# Mutating a minibinder against a HEPN AbiU2-like protein

The target is a HEPN AbiU2-like domain-containing protein from Enterobacterales.

Target sequence: MPVFSPLQARWYLGSSPTAKKEIVMLKGFAHLFEKTKEHVAQVRNVKNTGFIDKAAMSCVYNRAIQLCALDAVIAQHRVEVGNRFNDLRGKSALHHKLLTKYKWPLAEIHSLTLSDVLLALHDELSLESLPAEASRILTSISREHPPVIFPDITDEEWNPEFAEKLLYNSVD

Starting binder: NPEAEKWLEKLEKELDEISEKYADFFIHTEQYSPEEQKKIKKEYNKPMDDYNKKMSELMKFILANQ

A model of the two together, with the target as the first chain:
């Protein structure tokens, strides 16, 4: 039995954009942070059980904040412009946001690295500019950790399928 | 369809309550032993599975009444 998200139901019912925004941003964001943090720790070979290196774990937390901020920006765009004919799954919402913001050829957009994406969207990734639930959660977490980061950004650190499952409650 | 919208609002509230109950756990999972994490995730999955089944039934109703 396929599982449908509240966002999909709202699209079929013709609900207002405001109601759609409330659904996406209130549900699953804390769980998304947990999955993102676990994934970054795995990619960076940082232990998240037993004896924990606090400095390395703070780097993991701060990267997860960056990536969840990106997911929140993408989610807001998907909610605002998606519809029942094209719900902008996976990276489609990101690519459409960059297309409408910069009007770059799609081939150029498809070739961007995660580092490029974070740079291109820098002006939208401040925690206070995010949707309310994401802003609240990520700001609270950021205050618990010193501002240390890994010096590089690799594509493997981000898995957009986490947001697909946890923010939209989609199934394949 | 006002019946479907009320049903959806009830399910959205149900999801919100589940999410709020477990949010602090998900933010601070390293504060729990692996055994505690497994137990709490199992407890979380029960109402989530029930919610997902109800959401699937609502979607069937919505599509049937298009």
């Amino acid at each position: 039995m396929p599982v449908f998200s509240p966002l999909q139901a709202r699209w079929y019912l013709g609900s207002s954009p405001t109601a759609k925004k409330e659904i996406v941003m209130l549900k699953g964001f804390a769980h998304l942070f947990e999955k993102t943090k676990e994934h970054v720790a795995q990619v960076r070979n940082v232990k998240n059980t037993g004896f924990i290196d606090k400095a390395a774990m703070s780097c993991v937390y701060n990267r997860a904040i960056q990536l969840c901020a990106l997911d929140a920006v993408i989610a807001q765009h998907r909610v605002e412009v998606g519809n029942r004919f094209n719900d902008l799954r996976g990276k489609s919402a990101l690519h459409h946001k960059l297309l409408t913001k910069y009007k770059w050829p799609l081939a150029e957009i498809h070739s961007l690295t995660l580092s490029d994406v974070l740079l291109a969207l820098h002006d939208e990734l401040s925690l206070e500019s995010l949707p309310a639930e994401a802003s609240r959660i990520l700001t609270s977490i950021s205050r618990e950790h010193p501002p240390v980061i890994f010096p590089d950004i690799t594509d493997e650190e981000w898995n957009p399928e986490f947001a697909e499952k946890l923010l939209y409650n989609s199934v394949d | 369809n006002p019946e479907a919208e009320k049903w959806l609002e009830k399910l959205e509230k149900e999801l919100d309550e589940i999410s709020e109950k477990y949010a602090d756990f998900f933010i601070h999972t390293e504060q729990y032993s692996p055994e505690e994490q497994k137990k709490i995730k199992k407890e979380y999955n029960k109402p989530m599975d029930d919610y997902n089944k109800k959401m699937s039934e609502l979607m069937k109703f919505i599509l049937a009444n298009q």

Every structure and outcome here is a computational prediction, with no experimental confirmation.

## 1. Asp16Ser

Following Asp16Ser, the binder is predicted to bind more strongly. In the first helix, the aspartate forms a salt bridge with target Lys27, whereas the serine only grazes target Leu26. Binder Glu5 gains a hydrogen bond to target Ser15, but the contacts do not readily explain the improvement. This variant becomes the baseline.

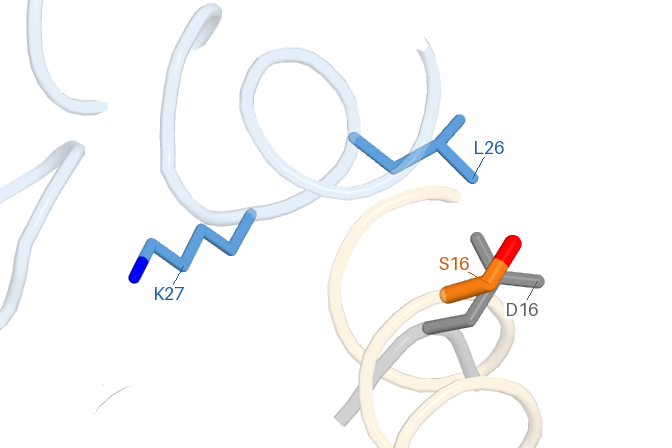
Asp16Ser beside target Leu26 and Lys27, with the old side chain gray, the new one orange and target residues blue. The close-ups each come from a single predicted structure, whose polar contacts are dashed; some don't hold up in repeat predictions, and the text doesn't count them.

## 2. Ala23Ile

What Ala23Ile does is boost predicted binding. Further along the first helix, alanine hardly reaches target Ala30, while isoleucine rests against both Ala30 and Ile137, taking over the latter contact from binder Ile27. The longer side chain probably covers this nonpolar patch better, though a new salt bridge from binder Glu20 to target Arg136 may contribute. Ile23 joins the baseline.

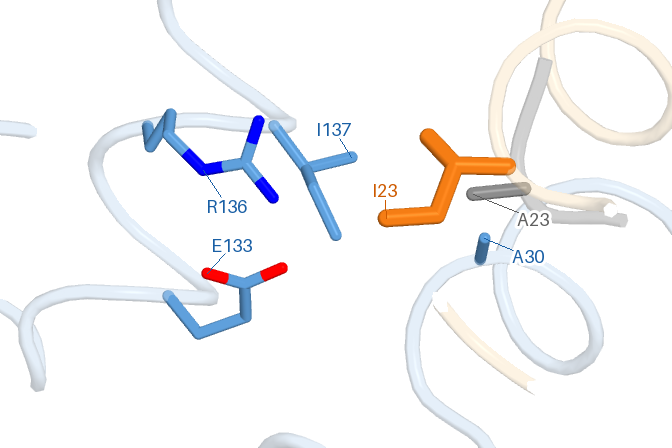
Ala23Ile with target Ala30, Glu133, Arg136 and Ile137.

## 3. Glu30Trp

Bearing Glu30Trp, the binder is expected to hold the target more tightly. This first-helix glutamate makes a salt bridge with target Lys37 and a hydrogen bond to Tyr61, and touches Met57. Tryptophan gives up those polar bonds but stays against the same residues, extends to target Glu38, Ala41, Asn48 and Val60, and hydrogen-bonds to Glu38. Burying a broad ring apparently outweighs the lost charge pair. Trp30 is carried forward.

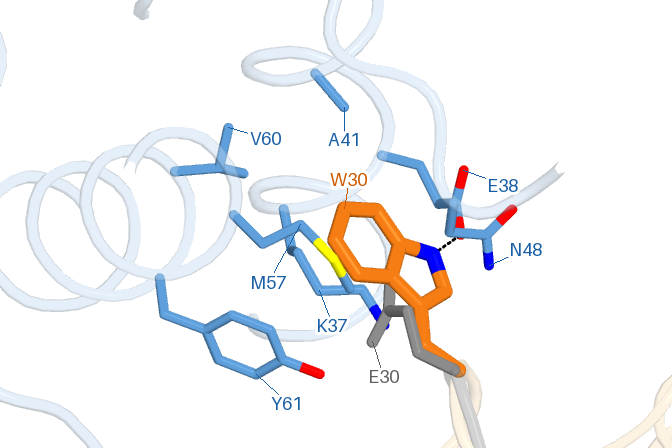
Glu30Trp among target Lys37, Glu38, Ala41, Asn48, Met57, Val60 and Tyr61.

## 4. Met59Gln

Following Met59Gln, predicted binding is about as strong as before. In the second helix, methionine lies against target Phe4, Gln8, Ala9 and Tyr12. Glutamine instead contacts target Val3 and Phe4 and hydrogen-bonds to the backbone of Pro2 and Phe4. The polar bonds seem to offset the lost packing, and the baseline keeps methionine.

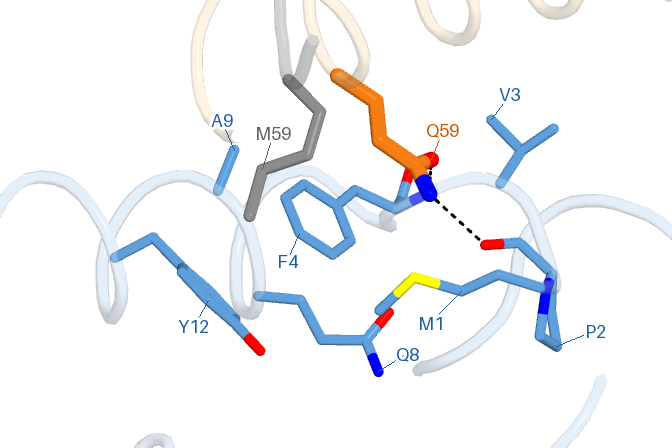
Met59Gln with target Met1, Pro2, Val3, Phe4, Gln8, Ala9 and Tyr12.

## 5. Ser56Gln

Ser56Gln essentially leaves predicted binding as it was. This second-helix serine touches target Met1 and hydrogen-bonds to the backbone of Pro2, while glutamine merely brushes the start of the target chain. That bond evidently matters little, perhaps because the terminus is flexible. Ser56 stays.

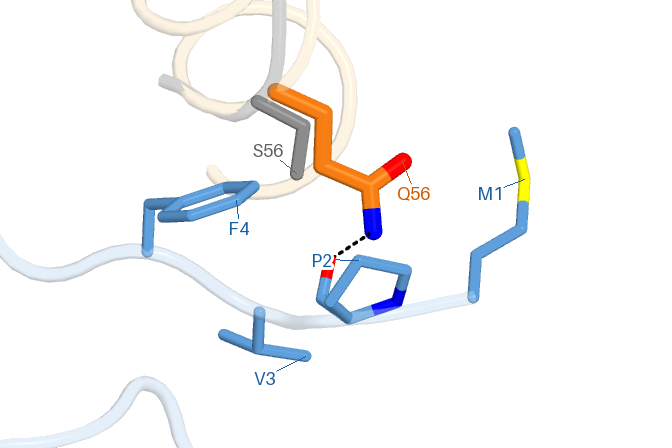
Ser56Gln near target Met1, Pro2, Val3 and Phe4.

## 6. Lys41Pro

With Lys41Pro, the binder is predicted to bind far less strongly. The lysine's salt bridge to target Glu34 disappears, and proline finds no lasting contact. Lacking a backbone NH, proline may also distort the second helix, and binder His28 does lose its packing against target Glu144. This variant cannot separate lost charge from disturbed backbone. The baseline retains lysine.

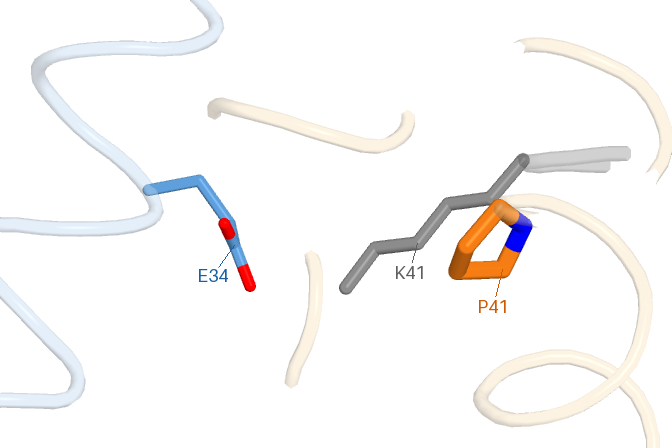
Lys41Pro opposite target Glu34.

## 7. Ile23Glu

Following Ile23Glu, the modelled binding strength is about the same. Like isoleucine, glutamate reaches target Ala30 and Ile137. It also takes over binder Glu20's salt bridge to target Arg136, along with its unfavorable closeness to target Glu133. Reach therefore seems more important here than a wholly nonpolar side chain. Ile23 remains.

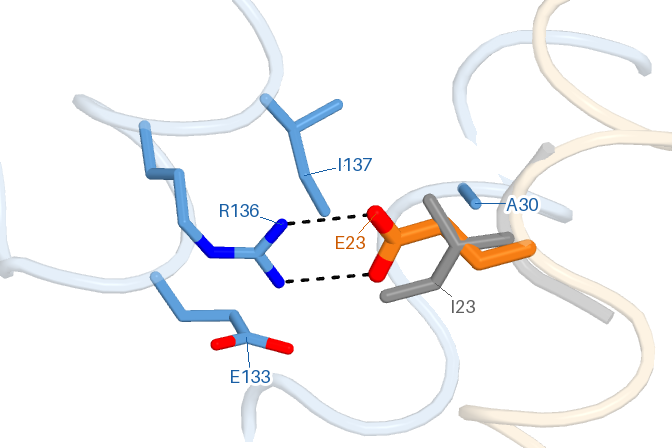
Ile23Glu with target Ala30, Glu133, Arg136 and Ile137.

## 8. His28Tyr

What His28Tyr does is sharply reduce predicted binding. Both residues, projecting from the first helix, lie against target Glu144 and hydrogen-bond to it, so the contacts do not explain the drop. The longer ring may fit less comfortably, or histidine's ability to carry positive charge may suit the carboxylate. Histidine is kept.

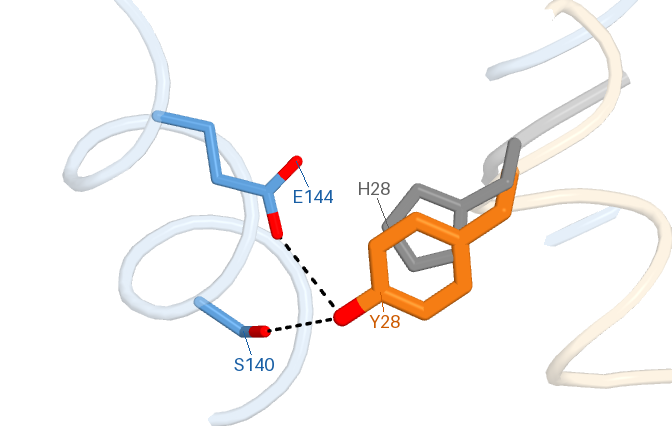
His28Tyr beside target Ser140 and Glu144.

## 9. His28Asn

Bearing His28Asn, the binder is expected to bind far more weakly. The shorter asparagine loses both the hydrogen bond and the packing with target Glu144. Taken with tyrosine, this suggests a need for histidine's particular geometry or chemistry, beyond simply a hydrogen-bond donor. The baseline is unchanged.

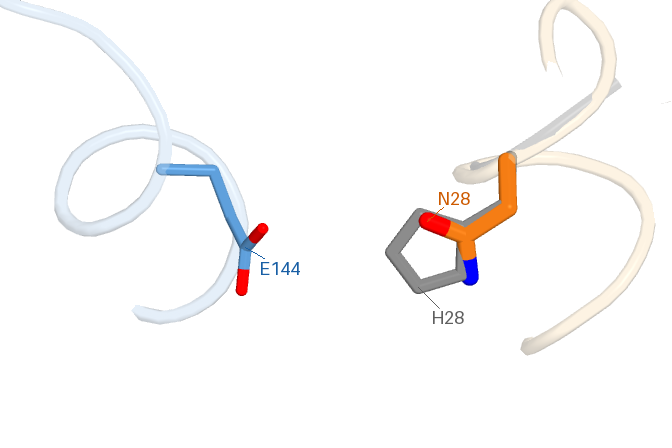
His28Asn opposite target Glu144.

## 10. Glu5Asp

After Glu5Asp, the binder is predicted to bind about as strongly as before. Early in the first helix, either acid only skims target Leu13 and Ser15, so shortening the side chain presumably has little to disrupt. Glu5 stays.

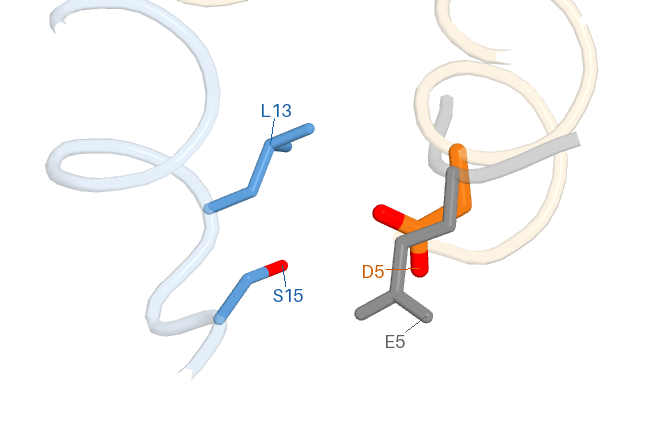
Glu5Asp near target Leu13 and Ser15.

## 11. Glu12Gln

Glu12Gln leaves computed binding much as it was. The first-helix salt bridge to target Arg10 becomes a hydrogen bond, while contact with target Pro6 persists and contact with target Ile23 appears. A neutral polar group of similar size seems sufficient. The baseline keeps glutamate.

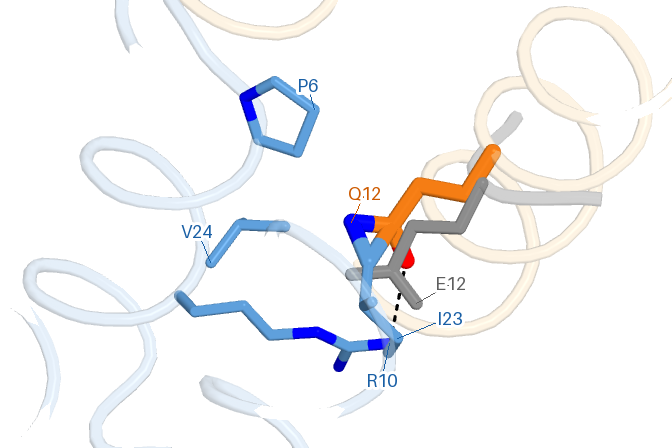
Glu12Gln with target Pro6, Arg10, Ile23 and Val24.

## 12. Trp30Ser

Carrying Trp30Ser, the binder is predicted to bind far less strongly. Serine hydrogen-bonds to target Lys37 and Tyr61 but vacates the surface the ring covered, including target Ala41, Met57 and Val60. As with the original glutamate, polar bonds appear a poor substitute for filling this site. Trp30 remains.

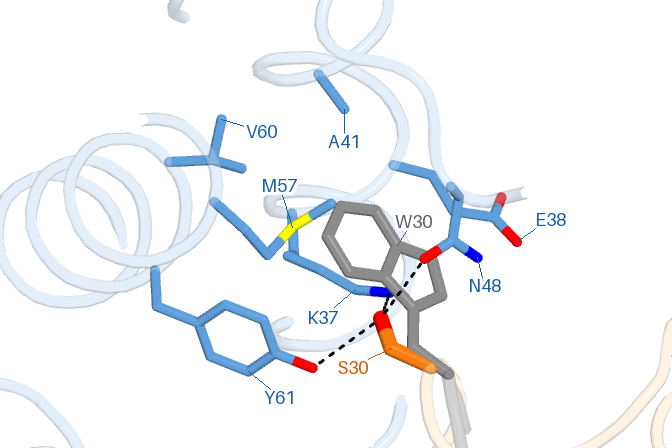
Trp30Ser among target Lys37, Glu38, Ala41, Asn48, Met57, Val60 and Tyr61.

## 13. Lys53Arg

Following Lys53Arg, predicted binding holds about steady. Neither side chain makes a persistent target contact from this second-helix position, and the charge is conserved, which probably explains the indifference. Lysine is retained.

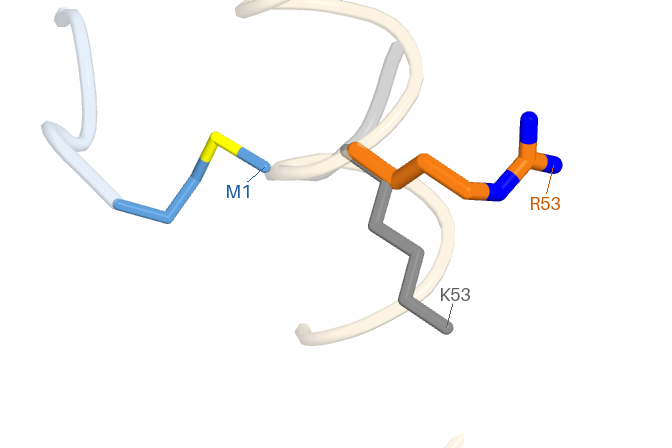
Lys53Arg with target Met1.

## 14. Asn1Gln

Asn1Gln does little to the modelled binding. At the binder's nonhelical N-terminus, asparagine has no stable partner and glutamine just brushes target Leu13, apparently too lightly to matter. Asn1 stays.

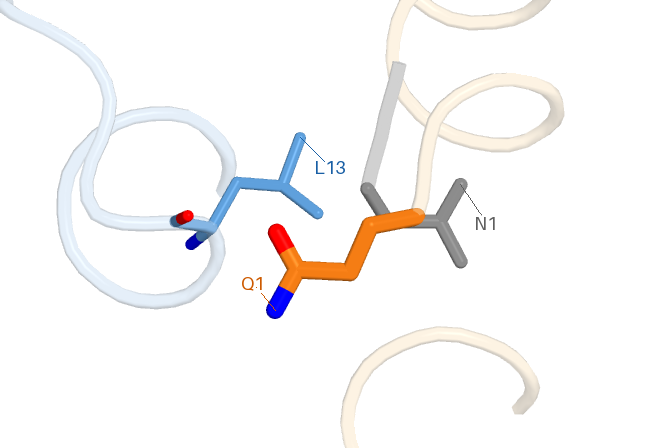
Asn1Gln near target Leu13.

## 15. Glu9Gly

Bearing Glu9Gly, the binder is expected to bind with roughly unchanged strength. Both residues make only glancing contact with target Arg10, and binder Glu5 picks up a salt bridge to that arginine. The side chain seems dispensable for the interface, although glycine generally destabilizes helices. The baseline keeps Glu9.

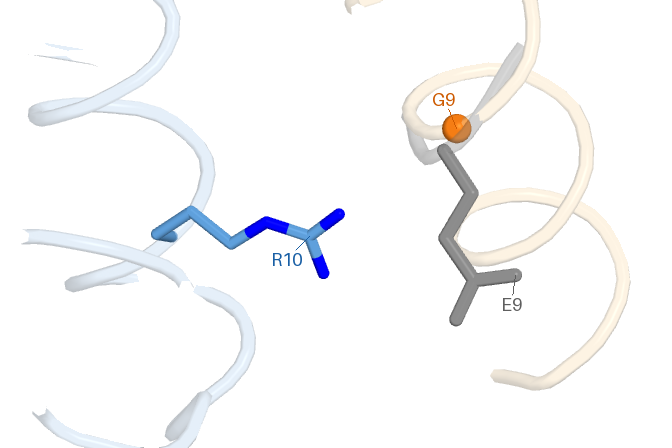
Glu9Gly beside target Arg10.

## 16. Tyr51Leu

Following Tyr51Leu, predicted binding is about as strong as before. The second-helix tyrosine only grazes target Pro6. Leucine loses that contact while binder Met55 gains it, so the ring probably contributes little. Tyr51 remains.

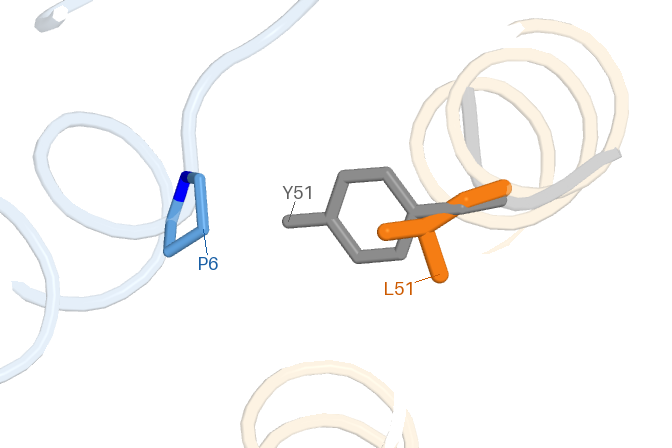
Tyr51Leu near target Pro6.

## What the target wants from a binder

The best design is variant 3, combining Asp16Ser, Ala23Ile and Glu30Trp. It has a confidently modelled interface and is predicted to bind far more strongly than the starting binder.

Final binder: NPEAEKWLEKLEKELSEISEKYIDFFIHTWQYSPEEQKKIKKEYNKPMDDYNKKMSELMKFILANQ

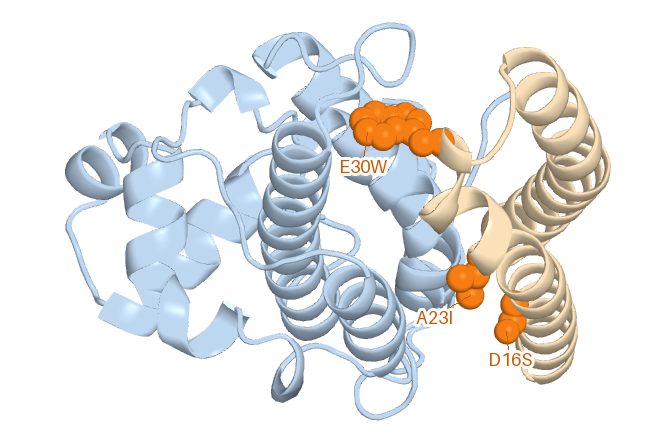
The final complex, with the target pale blue, the binder pale orange and the side chains that differ from the start as orange spheres.

The predictions favor a large aromatic at binder position 30, spanning target Lys37, Met57, Val60 and Tyr61, and histidine at 28 against target Glu144. Position 23 prefers a side chain long enough to reach target Ala30 and Ile137, with isoleucine and glutamate performing alike. At 16, serine is favored over aspartate for unclear reasons, though in the final model it does hydrogen-bond to target Lys27. Lysine at 41, paired with target Glu34, is worth keeping, but has been compared only with proline.

Binder Leu8, Leu15, Phe26, Ile27, Ile62 and Leu63 supply further hydrophobic contacts, though none was varied. Positions 12 and 59 contact the target yet accept glutamine, and positions 1, 5, 9, 51, 53 and 56 tolerate the mutations tried. The predictions argue most strongly against shrinking Trp30 to serine, replacing His28 with tyrosine or asparagine, and putting proline into the helix at 41.